# Fitting a nanobody to a DUF309 protein

How can a binder cover hydrophobic side chains while accommodating the charges beside them? This site on a DUF309 domain-containing protein from Thermodesulfobacteriota poses that problem: its largely helical surface mixes aromatic and aliphatic residues with glutamates, histidines, lysines and arginines.

Target sequence: MMSDDRSPIPGAERSDPTAPLRFEPFQDRPSRDIRNTLSEALAQAITSGGAEPFEQAAARLRLEHPADIYRDYIADRLARYRRALAAISLGITDPLRQGMVLWNERLFFEVHEVLEHAWLQADGRRKLLLQALIRAAGVYIKLEFGYDRQAAKMAGRAREVLATSGDLLRDYFDPADLLAALATLDPVPPQLGPGPDIRHD

Starting nanobody: QWQLVESGGGLVQAGGSLRLSCTASGFISDDTSIGWYRQTAGNEREWVAFIGIGGRISYADSVKGRFTISRDNAKNTVYLQMNSLKPEDTAVYYCAAYNYYTGLESWGQGTPVTVSS

Structure prediction before any mutation:
């Protein structure tokens, strides 16, 4: 006798039977469209200072994509987006520091999307700093979806850029933990910047 | 790694239009960010227009409203429609791509654009 009989949530029958077994933006078009739409809406929300862009996008996407794998992804991202926006709205205007907030919420695709505009505008060592974080985020996106060989290739390049940028990165965070994590492809990413320990410069 | 080939550059009078093309030797996937840069003599390359891997389009302030970037995935080609050209738009225009999946970055050879007054 199954003592842990867990009945499906009401409405589970609305799942698309042709949907993939998991959220997978590299192989599944609806996964990719959802990821792209939400991350663009987050970028808009950071610019405007309000959650409306991603709240509205999520509401529409939930109606368009009834399968649980899509709804679960959307719900997970909304929770993280709300926390990230709240933190950024406390006065974080530096794109690199905004990227660190997103990284610490494990929003690695969003790190790429949000920092890209700043990276395009940047030159010199600033551009290298942004590129380093963008490439490091790429490694963790690949790990998240099980692309370990691609992650390993990207990790080498990410480490190379981080090593070149090390002196400048120390104004933001000590890169040692990130370099170590990338060297071993540790699936648990390190936190960036000052942790919960509030230290004043 | 792609080979990127620019075409469509040339001499044009101020107020005129040109359409640049960038064709990739291999498939441009959704994991590829691609765009246009330009460079004048003695200066660093300047970003012009860009399509990110999320599909987000960005323009440099100096070209907003005058230039339009677009992508035709069936042809592996990215276009830059340049309208209302000014003499200060004179530069060598480069197509560049970054493949987020592999981490590889590629540049074309450049196509010169001259805008005469």
């Amino acid at each position: 006798m199954m003592s842990d009989d867990r009945s499906p949530i009401p409405g589970a029958e609305r799942s698309d039977p042709t949907a993939p077994l998991r959220f997978e933006p590299f192989q599944d078009r609806p996964s990719r469209d959802i990821r792209n739409t939400l991350s663009e809406a987050l970028a808009q929300a950071i610019t405007s200072g309000g959650a409306e862009p991603f709240e509205q996008a999520a509401a529409r996407l939930r109606l368009e994509h009834p399968a649980d794998i899509y709804r679960d992804y959307i719900a997970d991202r909304l929770a993280r987006y709300r926390r990230a926006l709240a933190a950024i709205s406390l006065g974080i205007t530096d794109p690199l520091r905004q990227g660190m907030v997103l990284w610490n919420e494990r929003l690695f695709f969003e790190v790429h999307e949000v920092l890209e505009h700043a990276w395009l505008q940047a030159d010199g060592r600033r551009k290298l700093l942004l590129q380093a974080l963008i490439r490091a985020a790429g490694v963790y996106i690949k790990l998240e979806f099980g692309y370990d060989r691609q992650a390993a290739k990207m990790a080498g390049r990410a480490r190379e850029v981080l090593a070149t940028s090390g002196d400048l990165l120390r104004d933001y965070f000590d890169p040692a933990d990130l370099l170590a994590a990338l060297a071993t492809l540790d699936p648990v990413p390190p936190q960036l910047g000052p942790g919960p320990d509030i230290r004043h410069d | 790694q792609w080979q990127l080939v620019e075409s469509g550059g040339g001499l044009v009078q101020a107020g005129g239009s040109l359409r640049l093309s960038c064709t990739a030797s291999g498939f441009i996937s959704d994991d590829t960010s691609i765009g246009w840069y330009r460079q004048t003599a003695g200066n660093e390359r300047e970003w012009v227009a860009f399509i990110g891997i999320g599909g987000r389009i960005s323009y440099a302030d100096s070209v907003k409203g005058r230039f339009t970037i677009s992508r035709d995935n069936a042809k592996n080609t990215v276009y830059l429609q340049m309208n209302s050209l000014k003499p200060e738009d004179t530069a060598v225009y480069y197509c560049a791509a970054y493949n987020y999946y592999t981490g590889l970055e590629s540049w074309g050879q450049g196509t010169p654009v001259t805008v005469s007054s």

All structures and binding effects here are inferred by computation, not observed. Numbering is sequential along each chain and follows no antibody scheme. Each trial makes replacements in the incumbent, the best nanobody so far.

## Trial 1

Q: Binder Phe50 in CDR2 rests against target Glu116, Trp119 and Leu120, while binder Arg56 grazes target Ala43 and Glu113. What does Phe50Leu+Arg56Trp do?

A: The variant scores far below the starting design, which stays. No reliable pose emerges. Losing the ring at 50 or adding one at 56 could be responsible.

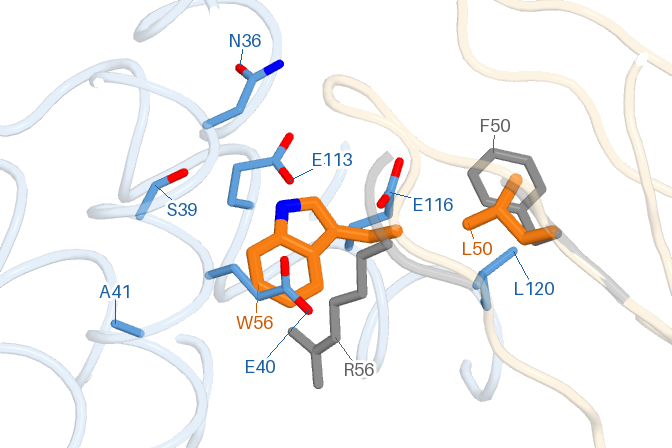
Phe50Leu+Arg56Trp overlaid on the earlier pose, with old side chains gray, new ones orange, and target residues, including Glu113, Glu116 and Leu120, blue. Each close-up shows one of several predicted models, with close polar atoms joined by dashes; the text goes by what most predictions agree on, which may be fewer bonds.

## Trial 2

Q: In CDR3, binder Tyr100 contacts target His112, Gly138 and Ile141. How does Tyr100Ile fare?

A: It is expected to be a stronger binder and becomes the incumbent. In a shifted pose, Ile100 meets target Trp119 and Ile134 and makes a backbone hydrogen bond to target Arg135. Binder Glu44 also leaves the like-charged target Asp123. The smaller side chain may allow a better overall fit.

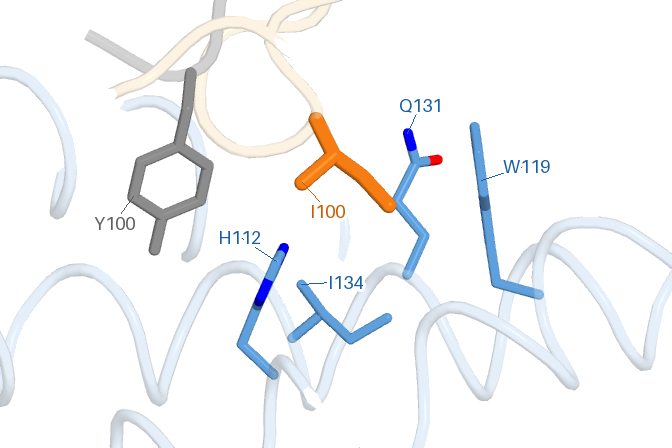
Tyr100Ile in the new pose, near target His112, Trp119 and Ile134.

## Trial 3

Q: Binder Ile100 has those contacts, and its neighbor Tyr101 touches target His112, Ile134, Gly138 and Met154. What follows from Ile100Glu+Tyr101Ile?

A: The pair scores above the incumbent and is carried forward. Glu100 hydrogen-bonds to target His112, while Ile101 lies against target Lys142, Gln150, Lys153 and Met154. Binder Tyr98 gains a hydrogen bond to target Arg135. These gains may outweigh placing Glu100 near the negative target Glu116, though neither replacement can be credited alone.

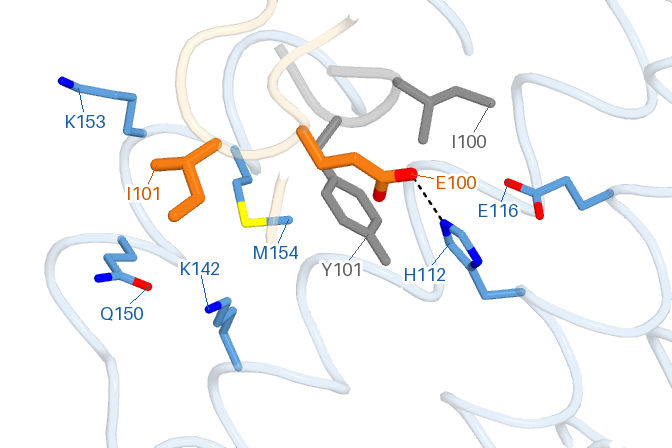
Ile100Glu+Tyr101Ile in the new pose, with target His112, Glu116, Lys153 and Met154.

## Trial 4

Q: Binder Asp31 in CDR1 forms a salt bridge with target Lys142, and binder Arg56 hydrogen-bonds to the backbone of target Glu113. What about Asp31Tyr+Arg56Leu?

A: A much weaker binder is expected, so the incumbent stays. The variant cannot be placed with confidence. Both replacements remove charged groups that had partners, but their effects cannot be separated.

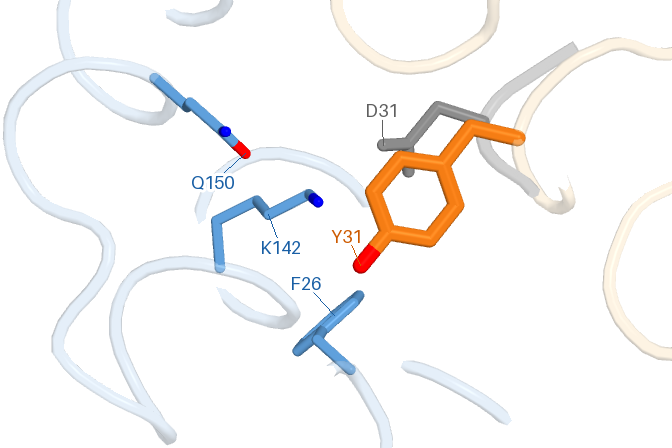
Asp31Tyr overlaid on the earlier pose, near target Phe26, Lys142 and Gln150.

## Trial 5

Q: Binder Ser58 just reaches target His117 and Leu120, while binder Ile101 contacts target Lys142, Gln150, Lys153 and Met154. How does Ser58Tyr+Ile101Tyr compare?

A: It scores about level with the incumbent and is not kept. Tyr58 settles against target Glu116, His117 and Leu120, but Tyr101 only brushes target Gln150 and Met154. A gain at one position may cancel a loss at the other.

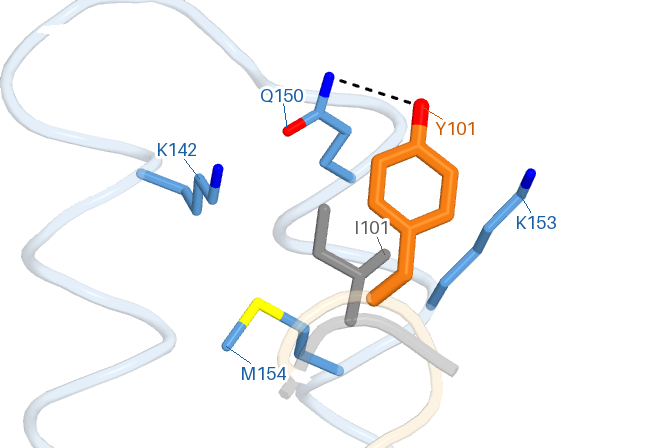
Ile101Tyr beside target Lys142, Gln150, Lys153 and Met154.

## Trial 6

Q: Binder Glu100 hydrogen-bonds to target His112 and sits near the like-charged target Glu116. What is the effect of Glu100Leu?

A: This variant is expected to be a weaker binder and is dropped. Leu100 still touches target His112 but cannot form that bond. The pose shifts, and binder Tyr98 loses target Arg135. Glutamate's polar contact seems worth more than relief from repulsion.

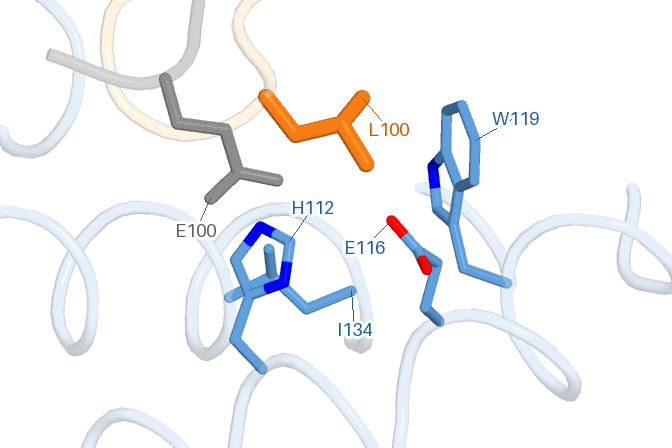
Glu100Leu in the new pose, near target His112, Glu116 and Trp119.

## Trial 7

Q: Binder Ser58 lightly contacts target His117 and Leu120, and binder Glu100 bonds to target His112. Where does Ser58Leu+Glu100Ser land?

A: It scores far below the incumbent, which remains. Leu58 meets target His117, but Ser100 hardly reaches target His112 or Glu116, and the shifted pose again separates binder Tyr98 from target Arg135. Serine may be too short to substitute for glutamate, although Leu58 could share the blame.

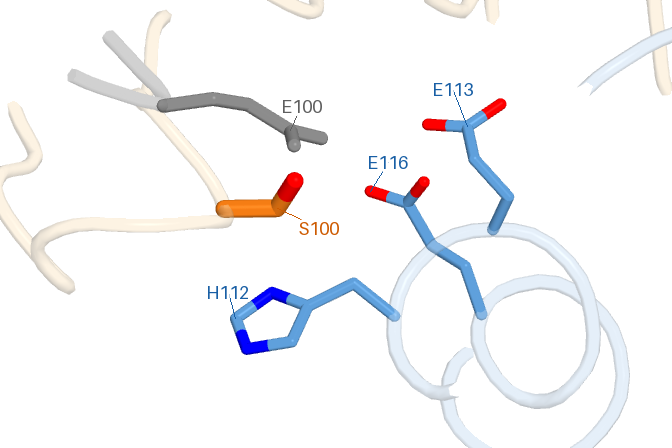
Glu100Ser in the new pose, with target His112, Glu113 and Glu116.

## Trial 8

Q: Binder Arg56 donates a hydrogen bond to the backbone of target Glu113. What happens with Arg56Tyr alone?

A: The result is expected to be a far weaker binder and is discarded. Without a dependable pose, contacts cannot explain why. Tryptophan and leucine here accompany similar losses, suggesting that bulky hydrophobic side chains fit poorly.

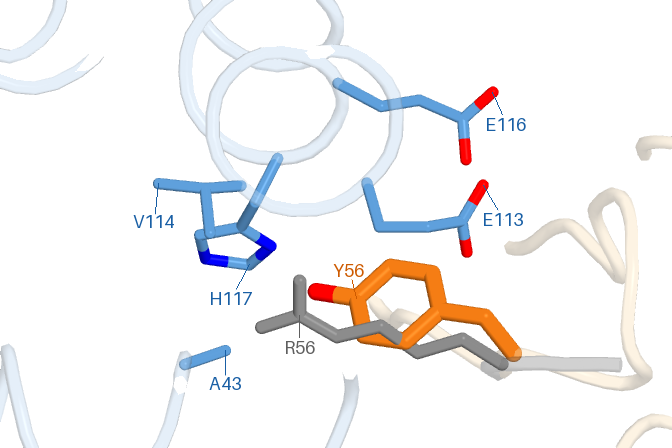
Arg56Tyr overlaid on the earlier pose, near target Ala43, Glu113 and His117.

## Trial 9

Q: Binder Gly54 makes a backbone hydrogen bond to target Asn36, and binder Ser58 skims target His117 and Leu120. What does Gly54Tyr+Ser58His do?

A: It scores above the incumbent and takes its place. Tyr54 keeps the backbone bond and nestles among target Phe26, Phe109, His112, Glu113 and Ile141. His58 hydrogen-bonds to target Glu116 and His117 and contacts target Leu120. One ring plausibly covers a largely hydrophobic patch while the other satisfies polar neighbors.

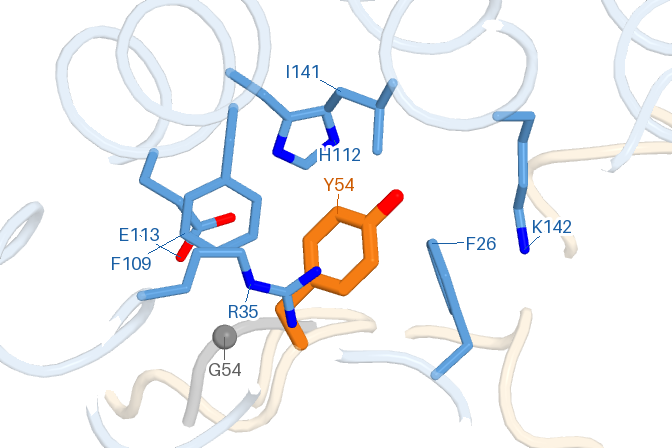
Gly54Tyr among target Phe26, Phe109, His112 and Ile141.

## Trial 10

Q: Binder Tyr54 occupies that patch, while binder Gly103 grazes target Arg157. How does Tyr54Gly+Gly103Glu fare?

A: The pair scores far below the incumbent and is rejected. Glu103 lies against target Arg157 without forming a salt bridge, and Gly54 retains only the backbone bond. Uncovering the patch is the likely cost, though Glu103 may contribute.

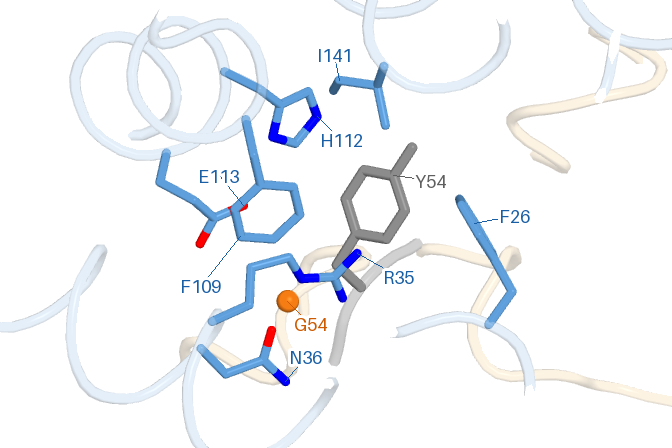
Tyr54Gly beside target Phe26, Asn36, Phe109 and Ile141.

## Trial 11

Q: Binder Tyr54 covers the same patch, and binder His58 bonds to target Glu116 and His117. What follows from Tyr54Gly+His58Phe?

A: A much weaker binder is expected, and the incumbent holds. The pose shifts, leaving Gly54 with only faint contacts. Phe58 touches target His117 and Leu120 but lacks histidine's hydrogen-bonding nitrogens. Both losses may matter.

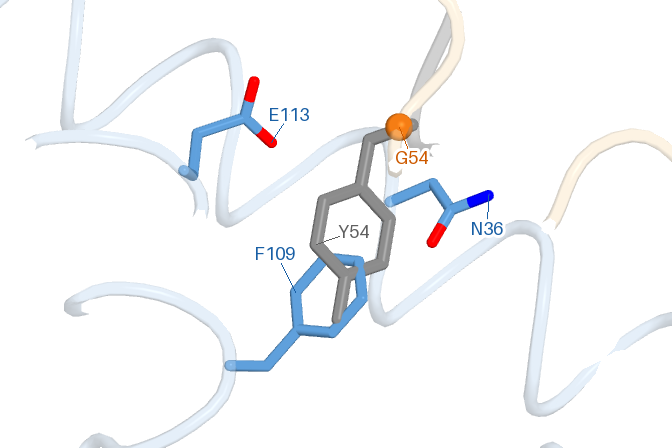
Tyr54Gly in the new pose, near target Asn36, Phe109 and Glu113.

## Trial 12

Q: Binder Thr102 makes glancing contact with target Arg157. What is the effect of Thr102Ala?

A: Predicted binding is about the same, and the incumbent stays. Ala102 has no persistent target contact, suggesting that this side chain contributes little.

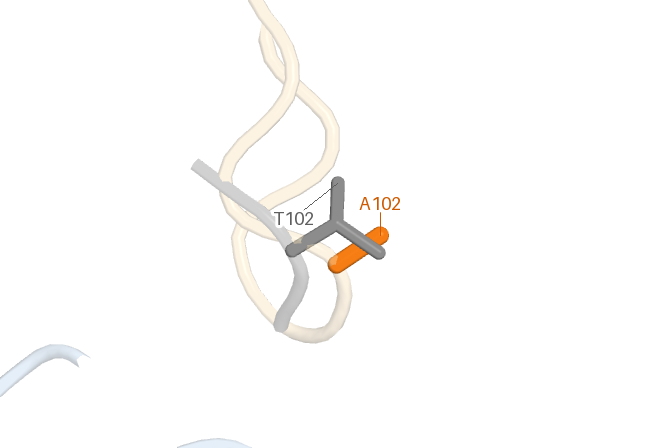
Thr102Ala, with no target residue close enough to draw.

## Trial 13

Q: Binder Arg56 bonds to the backbone of target Glu113, and binder Tyr98 leans on target Arg135. How does Arg56Ala+Tyr98Asp compare?

A: It scores roughly even with the incumbent and is not adopted. Ala56 only brushes target Glu113 and Glu116, while Asp98 forms a salt bridge with target Arg135. Either the bond from binder Arg56 is dispensable or the new bridge compensates for it.

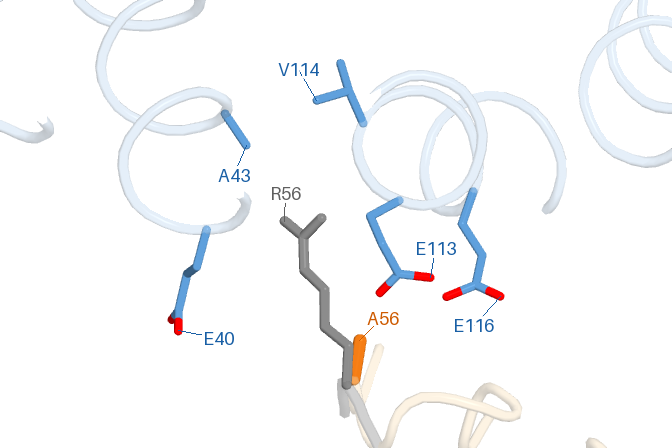
Arg56Ala near target Glu40, Glu113 and Glu116.

## Trial 14

Q: Binder Tyr54 touches target Phe26, Asn36, Phe109, His112, Glu113 and Ile141. What happens when Tyr54Phe removes its hydroxyl?

A: The variant is expected to bind about as well, and tyrosine stays. Phe54 loses target Phe26 and the backbone bond to target Asn36 but keeps the other contacts. The ring appears to supply most of the benefit.

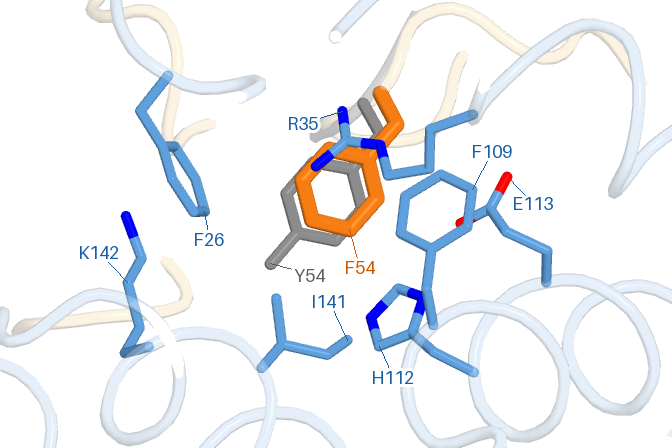
Tyr54Phe among target Phe26, Phe109, His112 and Ile141.

## Trial 15

Q: Binder Tyr98 rests against target Arg135. Where does Tyr98Gln land?

A: It scores on a par with the incumbent, which is retained. Gln98 hydrogen-bonds to the same arginine, apparently a fair exchange for the ring contact.

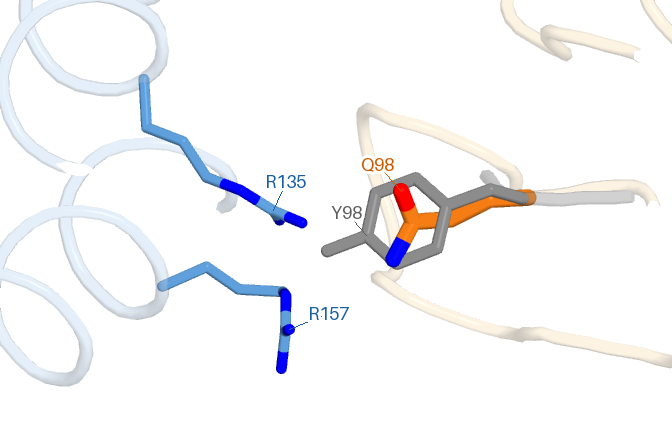
Tyr98Gln near target Arg135 and Arg157.

## What this target wants

The best design comes from trial 9. It differs from the start by Gly54Tyr+Ser58His+Tyr100Glu+Tyr101Ile and is expected to be a far stronger binder, with a confidently predicted interface.

Final nanobody: QWQLVESGGGLVQAGGSLRLSCTASGFISDDTSIGWYRQTAGNEREWVAFIGIYGRIHYADSVKGRFTISRDNAKNTVYLQMNSLKPEDTAVYYCAAYNEITGLESWGQGTPVTVSS

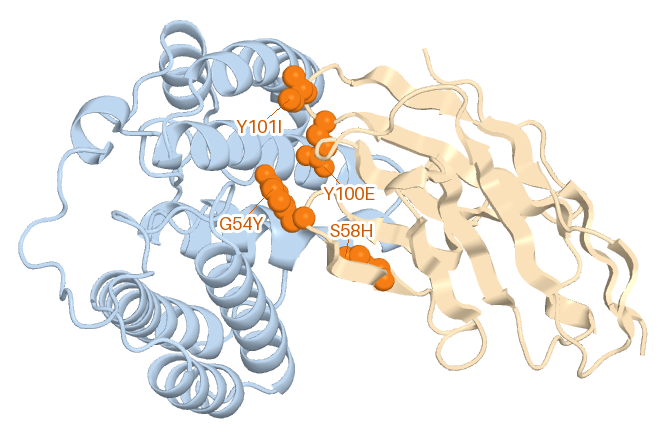
The final complex, with the target pale blue, the binder pale orange and side chains that differ from the start as orange spheres.

In the binder's CDR2, the predictions favor an aromatic ring at 54 against target Phe109, His112 and Ile141, together with histidine at 58 bonding to target Glu116 and His117. In CDR3, they favor glutamate at 100 for target His112, paired with isoleucine at 101 beside target Lys153 and Met154.

Binder Trp47 and Phe50 cover the surface around target Leu120, and binder Asp31 pairs with target Lys142, though none is tested alone. Binder position 98 accepts several ways of engaging target Arg135, and 102 tolerates alanine.

The predictions argue against bulky hydrophobic residues at binder position 56 and leucine at 100. On the less direct evidence of paired replacements, they also disfavor glycine at 54 and serine at 100.